Interviewer: Which surface of the target, an OsmC-like protein from Batrachochytrium dendrobatidis, does this minibinder cover?

Designer: An exposed strand edge and the helix beside it. The binder's first strand pairs with that edge, and its helices fold around it. All structures and outcomes here are computed predictions, untested by experiment.

Interviewer: The target sequence is: MATILRSSVLISILGCCSLKRLLKGGAKSNPEQLFAAGYSACFLGALHLVAGKAKITLPASTTVNGHVHIGRHDGSLLLEVELKVYAPDVDKTKLMELVESAHKVCPYSLATRGNVKVHLQSYSHKM

The starting binder is: GSNFSKNFENPRSLDFDLRMADGKVTAKVSGEGLSPELKEALKNYAEYAGMFSYIAFNPDKFKDPDKKLEFYERKMEKAEERVLELMEQ

Predicted starting complex, target first:
């Protein structure tokens, strides 16, 4: 996990997305689209990392779906995230373990833990 | 199926579907109120961010990962600028 521990790379991942705009005091536009894109992208990379470490081959058809809900609750604009991973021919129990492992290392997951609801799902065949 | 957004006032959603195949990340984007231009810009951003993140987490799979990270970072920055430009319209 040397790449995860390199602070400059981690800063680049976070700095190229909606967190950078939030630090600038709330930008002219709504940054949640960039946040959603960044989280989905980060999670895909993290998933491949943890699969490699577990020596599990992810099929080429493996997908990460990031579904982000944006709305107001008690006057505040809030986010909820659903991350779904499809990987055919991967054991369902092992796939979910990989997804949970990715959720432990993805910088977006670390940034949102304890605050933003993030729901994880995985499936090994299409519905 | 999820009920977590039922407590939101005036909810909207945004969906990204990302896949890594043949050394490339591809993305599909959907959501309420996205113009075709904004969809394309978000798709480009997600694809470049996916490549950046994949390389960042898996550098040993690449001969010169730092050059590739610099390349995709620049692409991400351009795509981000386009997204922000379109949001201001």
């Amino acid at each position: 996990m040397a790449t995860i521990l390199r602070s400059s790379v981690l800063i680049s991942i976070l700095g190229c997305c909606s967190l950078k705009r939030l630090l600038k005091g709330g930008a002219k536009s709504n940054p949640e689209q960039l946040f959603a894109a960044g989280y989905s992208a980060c999670f895909l990379g993290a998933l491949h990392l943890v699969a490699g470490k577990a020596k599990i081959t992810l099929p080429a058809s493996t997908t990460v779906n990031g579904h982000v809900h944006i709305g107001r609750h008690d006057g505040s604009l809030l986010l909820e995230v659903e991350l779904k991973v499809y990987a055919p021919d991967v054991d369902k129990t092992k796939l979910m373990e990989l997804v949970e492992s990715a959720h432990k290392v993805c910088p977006y997951s670390l940034a949102t833990r304890g605050n933003v609801k993030v729901h994880l799902q995985s499936y090994s065949h299409k519905m | 199926g999820s009920n977590f957004s039922k407590n939101f006032e005036n909810p909207r959603s945004l969906d990204f579907d990302l896949r890594m195949a043949d050394g490339k990340v591809t993305a599909k984007v959907s959501g309420e109120g996205l113009s075709p231009e904004l969809k394309e810009a978000l798709k480009n951003y997600a694809e470049y961010a996916g490549m950046f993140s994949y390389i960042a987490f898996n550098p040993d799979k690449f001969k010169d990962p730092d050059k590739k990270l610099e390349f995709y970072e620049r692409k991400m920055e351009k795509a981000e600028e386009r997204v922000l430009e379109l949001m201001e319209q």

Mutations always name binder residues, and the partners they touch are the target's. The first step combines p.Ser5Pro and p.Ser53His. Ser5 grazes His69 and Glu80, while Ser53 brushes Ala41, Cys42 and Gly45. Do we lose predicted affinity?

Designer: Yes, it falls. Pro5 rests on His69, and His53 against Ala41 and Cys42. A ring may crowd that helix face, or proline may strain the binder's first helix.

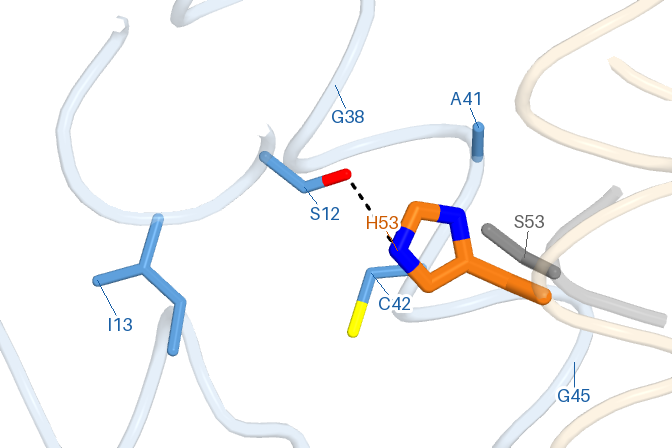
The p.Ser53His site near target Ala41, Cys42 and Gly45, with the old side chain gray, the new one orange and target residues blue. The close-ups each come from a single predicted structure, whose polar contacts are dashed; a bond that most other predictions lack is treated as absent in the text.

Interviewer: Back on the starting design, take p.Phe8Tyr with p.Ser53His. Phe8 lies across His69, Ile70, Gly71, Leu78 and Glu80. Does the pair strengthen or weaken the modelled complex?

Designer: Weakens it. Tyr8 hydrogen-bonds to Glu80 but leaves Ile70, and the binder's Leu18 loses Leu44. His53 again meets Ala41 and Cys42.

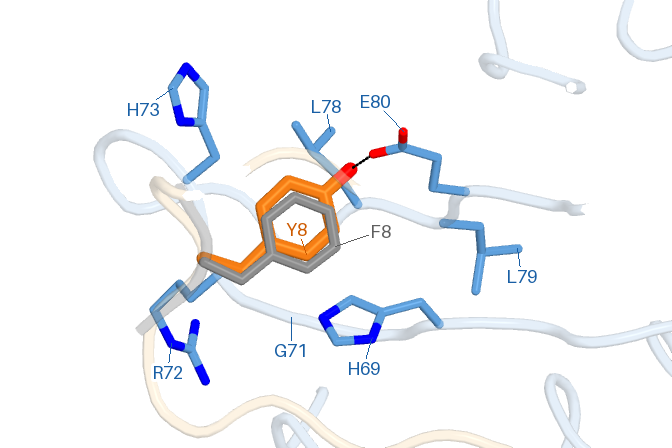
The p.Phe8Tyr site beside target His69, Gly71, Leu78 and Glu80.

Interviewer: Asp15 hydrogen-bonds to Asn65 and His67. Would ordering p.Asp15Ala with p.Ser53His give me a better predicted binder?

Designer: No, a worse one. Ala15 touches His67 but cannot keep those bonds, and His53 meets Cys42. The histidine is common to these losses, so I suspect its bulk, though it never appears alone.

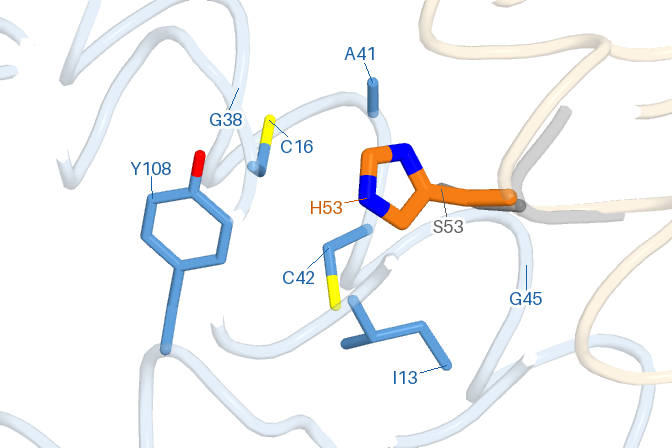
The p.Ser53His site near target Gly38, Ala41, Cys42 and Tyr108.

Interviewer: Next come p.Glu9Lys, p.Arg19Lys and p.Phe52Met. Glu9 pairs its backbone with Arg72, Arg19 leans on Thr63, and Phe52 on the target's Ser12. Would they help or hurt the predicted interaction?

Designer: Neither, really, so the starting design stays. Lys9 keeps the backbone bond, which needs no particular charge, and Lys19 keeps Thr63. Met52 finds no steady partner, suggesting the old contact matters little.

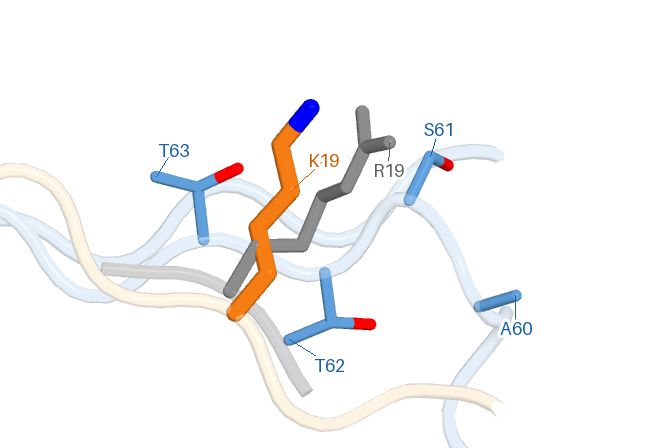
The p.Arg19Lys site beside target Ala60 through Thr63.

Interviewer: Consider p.Glu9Asp and p.Asp17Glu. Glu9 sits against Arg72, and Asp17 only skims Thr63, Val64 and Asn65. Do we lose computed affinity?

Designer: No, we gain it, and this becomes the current lead. Asp9 keeps the backbone bond. Glu17 lies against Thr63 and hydrogen-bonds to Asn65, which loses its bond to the binder's Phe16. Extra reach may help, but the mutations come together.

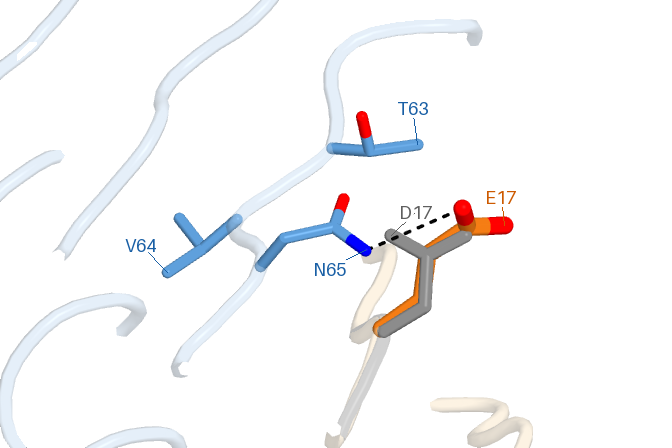
The p.Asp17Glu site facing target Thr63, Val64 and Asn65.

Interviewer: In the binder's helices, Ala56 touches the target's Ile13, and Glu73 forms a salt bridge with Lys20. Do p.Ala56Phe and p.Glu73Arg strengthen or weaken the predicted complex?

Designer: They strengthen it, and both carry forward. Neither new residue has a steady target contact, so their own contacts don't explain it. The binder may settle differently, since its Ser53 now hydrogen-bonds to the backbone of Ala41 and Cys42.

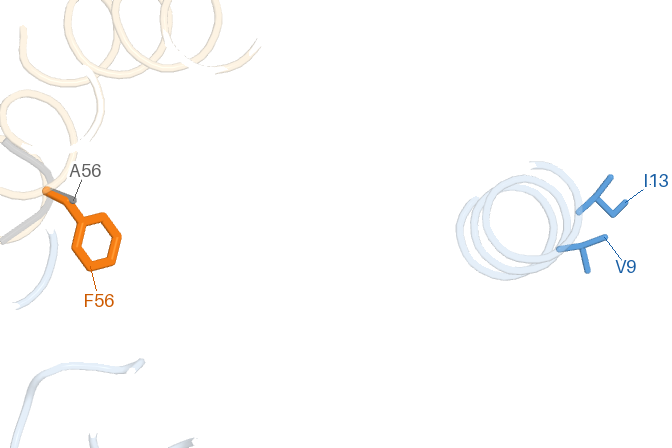
The p.Ala56Phe site near target Val9 and Ile13.

Interviewer: Now p.Phe8Tyr, p.Phe16Val and p.Glu88Gln. Phe8 covers its patch around Leu78, Phe16 contacts Ala36 and Ala37, and Glu88 has no steady partner. Would ordering these give me a better predicted binder?

Designer: No, an equivalent one, so the current lead stands. Tyr8 shifts toward Arg72, Val16 keeps both alanines and adds Ser40, and Gln88 grazes Lys28. Position 16 apparently doesn't need a ring.

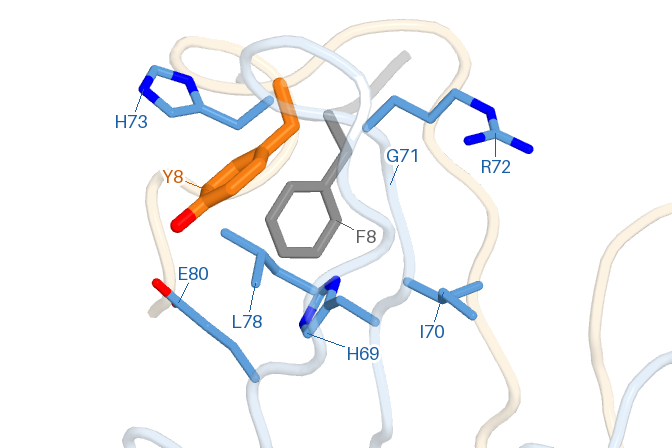
The p.Phe8Tyr site near target Gly71, Arg72, His73 and Leu78.

Interviewer: Asn7 brushes Arg72 and His73, next to Phe8's patch. Would p.Asn7His with p.Phe8Trp help or hurt the modelled interaction?

Designer: Neither, really, and we keep neither. His7 stays peripheral, while Trp8 spreads onto Arg72 and Leu79. The patch seems to accommodate a larger ring without necessarily rewarding it.

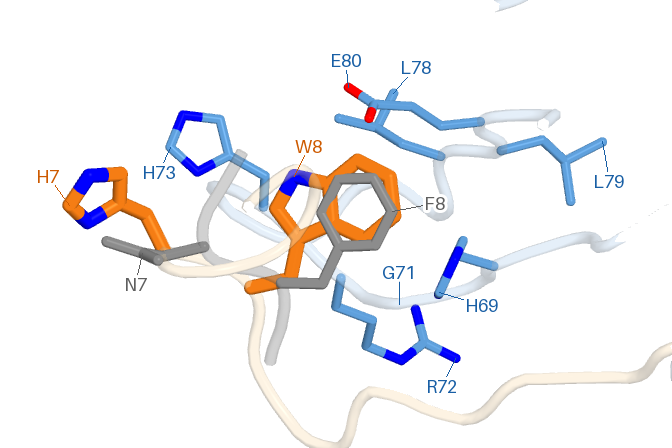
The p.Phe8Trp and p.Asn7His sites near target Arg72, His73, Leu78 and Leu79.

Interviewer: Ser13 touches His67, and Val25 touches Leu44. With p.Ser13Asn and p.Val25Leu, do we lose predicted affinity?

Designer: Yes, it falls. Asn13 adds a hydrogen bond to His67 and Leu25 keeps Leu44, so the contacts don't account for it. Both replacements generally favor strands less, which might contribute.

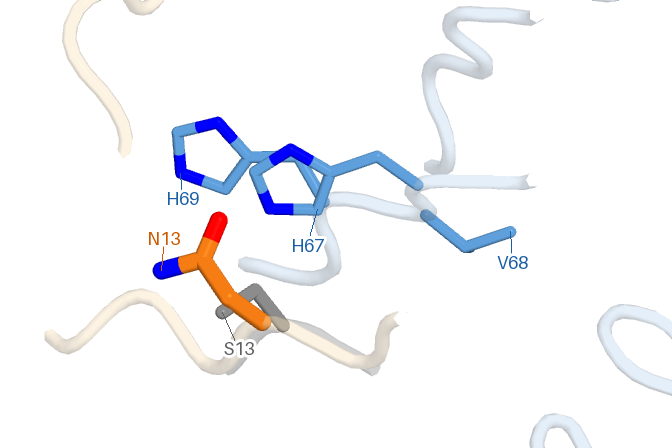
The p.Ser13Asn site beside target His67, Val68 and His69.

Interviewer: Ser2 skims Glu82, and Glu17 lies on Thr63 and Asn65. Do p.Ser2Ala and p.Glu17Phe strengthen or weaken the computed complex?

Designer: They do neither, leaving the current lead unchanged. Ala2 meets His119, and Phe17 keeps Asn65 while trading Thr63 for Met127. Reach may matter more than charge at 17.

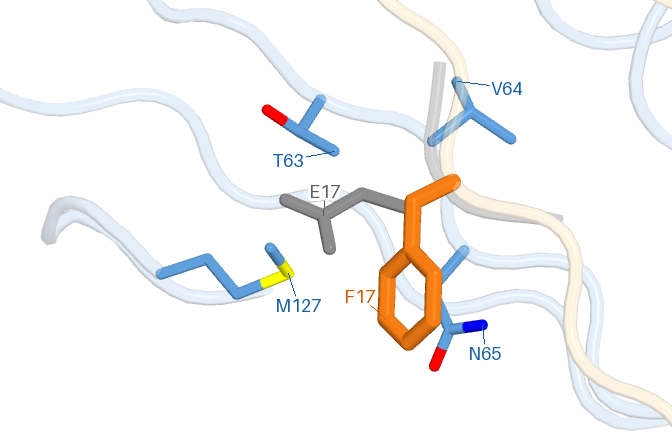
The p.Glu17Phe site near target Thr63, Asn65 and Met127.

Interviewer: Asn7 only grazes Arg72 and His73, as Ala49 does Ala41. Would ordering p.Asn7Asp with p.Ala49His give me a better predicted binder?

Designer: No, an equivalent one, which we set aside. Asp7 makes a backbone hydrogen bond with His73, and His49 meets Gly38 and Ala41 and bonds to Tyr108. But the binder's Ser53 loses its bonds to the target helix, so the changes may cancel.

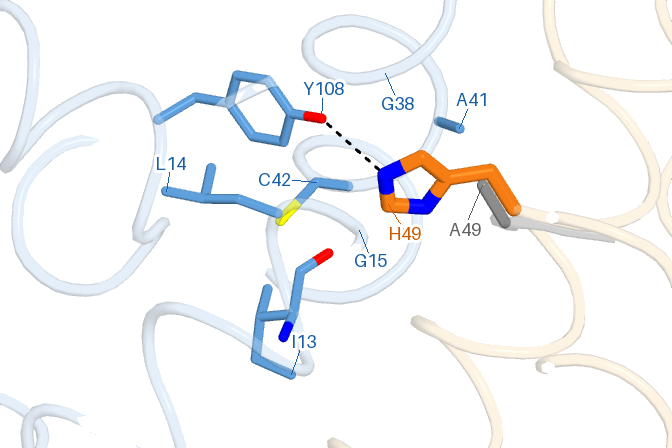
The p.Ala49His site near target Gly38, Ala41 and Tyr108.

Interviewer: Take p.Asp15Phe, p.Val25Thr and p.Glu80Ala. Asp15 bonds to Asn65 and His67, Val25 touches Leu44, and the binder's Glu80 rests on the target's Leu34. Would they help or hurt the predicted interaction?

Designer: Hurt, badly. The binder can't be placed reliably, so there are no new contacts to read. Losing Asp15's bonds, putting a hydroxyl beside Leu44 or uncovering Leu34 could each contribute.

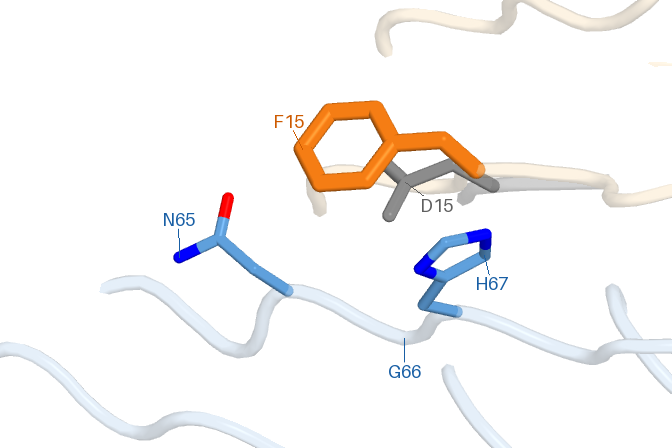
The p.Asp15Phe site beside target Asn65, Gly66 and His67.

Interviewer: Then p.Arg12His, p.Gly50Met and p.Glu80Phe. Arg12 has a salt bridge with Glu32 and a backbone bond with Ile70, Gly50 grazes Ala41, and Glu80 touches Leu34. Do we lose predicted affinity?

Designer: Yes, it falls sharply, and the binding position is again uncertain. Histidine probably can't replace that salt bridge, and methionine may not fit where glycine does. Both steep drops replace the binder's Glu80, which is suggestive but not proof.

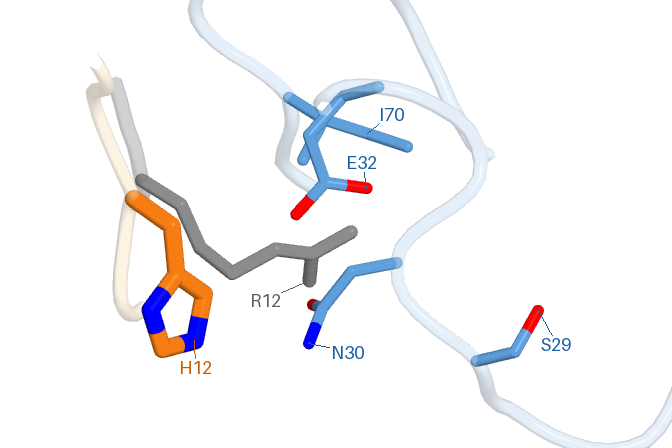
The p.Arg12His site near target Ser29, Asn30, Glu32 and Ile70.

Interviewer: Now p.Phe8Trp, p.Leu14Val and p.Phe16Val. Phe8 covers the Leu78 patch, Leu14 touches Gln33, and Phe16 touches Ala36 and Ala37. Do they strengthen or weaken the modelled complex?

Designer: They strengthen it, and all three enter the current lead. Trp8 adds Leu79, Val14 switches to Glu32, and Val16 gains Ser40, including a backbone hydrogen bond. Both valines keep the strand pairing, and these compact, strand-favoring residues may seat it more snugly. Trp8 and Val16 each appear in earlier neutral steps, so either Val14 or the combination may be responsible.

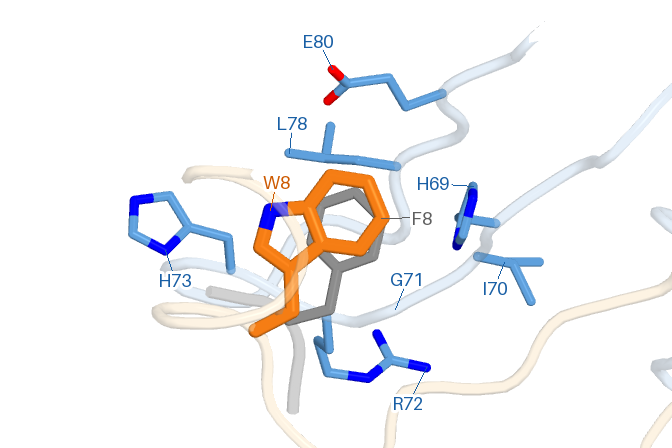
The p.Phe8Trp site over target His69, Ile70, Gly71, Leu78 and Glu80.

Interviewer: Asp9 pairs with Arg72, while Arg19 touches Thr63 and bonds to Ala60's backbone. Would ordering p.Asp9Glu with p.Arg19Gln give me a better predicted binder?

Designer: No, an equivalent one, so nothing changes. Glu9 and Gln19 keep those same contacts. Position 19 seems not to need a positive charge.

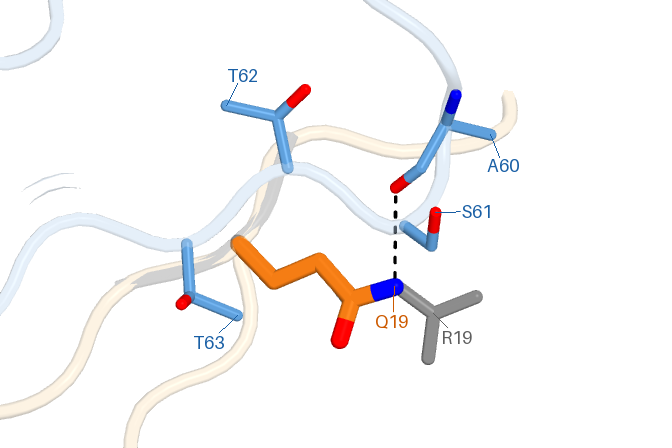
The p.Arg19Gln site beside target Ala60 through Thr63.

Interviewer: Pair p.Asp9Glu, at that Arg72 contact, with p.Met87Ala. Met87 lies against Asn30 and Gln33. Would that help or hurt the computed interaction?

Designer: Neither, really, and the current lead stays. Glu9 keeps its backbone bond. Ala87 gives up methionine's packing but makes a backbone hydrogen bond with Asn30, which might compensate.

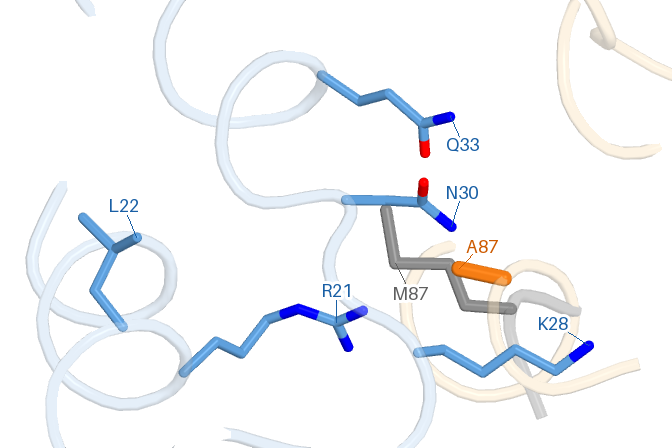
The p.Met87Ala site near target Lys28, Asn30 and Gln33.

Interviewer: The binder's Gly33 skims the target's Gln33. If we make p.Gly33Asn and again shorten the Asn30 and Gln33 contact with p.Met87Ala, do we lose predicted affinity?

Designer: No, it is kept, though without a gain to carry forward. Asn33 remains marginal, and Ala87 merely brushes Lys28 and Ser29. The Asn30 bond is absent here, so the methionine's packing looks dispensable even without compensation.

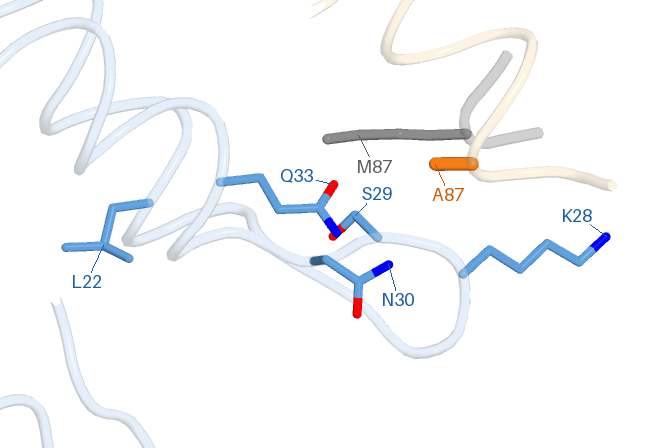
The p.Met87Ala site near target Lys28, Ser29, Asn30 and Gln33.

Interviewer: Which design is best overall?

Designer: The one carrying p.Phe8Trp, p.Glu9Asp, p.Leu14Val, p.Phe16Val, p.Asp17Glu, p.Ala56Phe and p.Glu73Arg. It is predicted to bind far better than the start, with a confidently modelled interface.

Its sequence is: GSNFSKNWDNPRSVDVELRMADGKVTAKVSGEGLSPELKEALKNYAEYAGMFSYIFFNPDKFKDPDKKLEFYRRKMEKAEERVLELMEQ

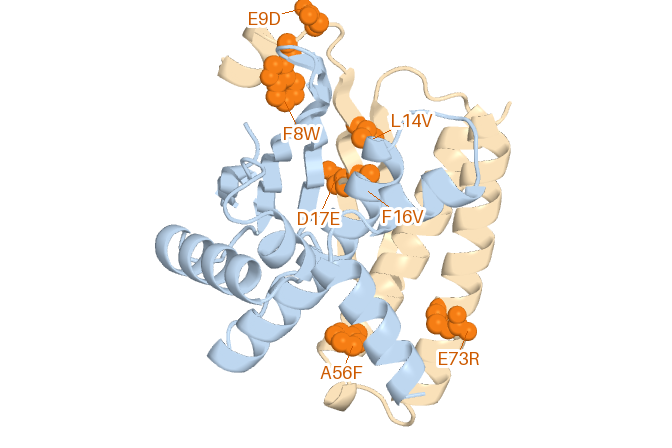
The whole final complex, with the target pale blue, the binder pale orange and the side chains that differ from the start as orange spheres.

Interviewer: What does this target want from a binder?

Designer: The predictions favor backbone pairing from binder positions 9, 12, 14, 16 and 18 to the target's Arg72, Ile70, Val68, Gly66 and Val64. Along that stretch they favor an aromatic ring at 8, compact valines at 14 and 16, and probably a long side chain at 17. The best design also keeps Arg12 against the target's Glu32, and Asp15 bonded to Asn65 and His67.

The target's helix takes mostly hydrophobic partners: the binder's Leu18, Met20 and Val25 on Leu44, Phe57 around Gly45 and Leu49, and Leu42, Tyr45, Val83 and Leu84 on Leu34. The binder's side chains at 7, 9, 19 and 87 look flexible in choice.

The predictions argue against histidine in place of the small Ser53. They also suggest caution about enlarging the binder's Gly50 or replacing its Arg12, Ser13, Asp15, Val25 or Glu80, although each of those warnings comes from mutations made in combination.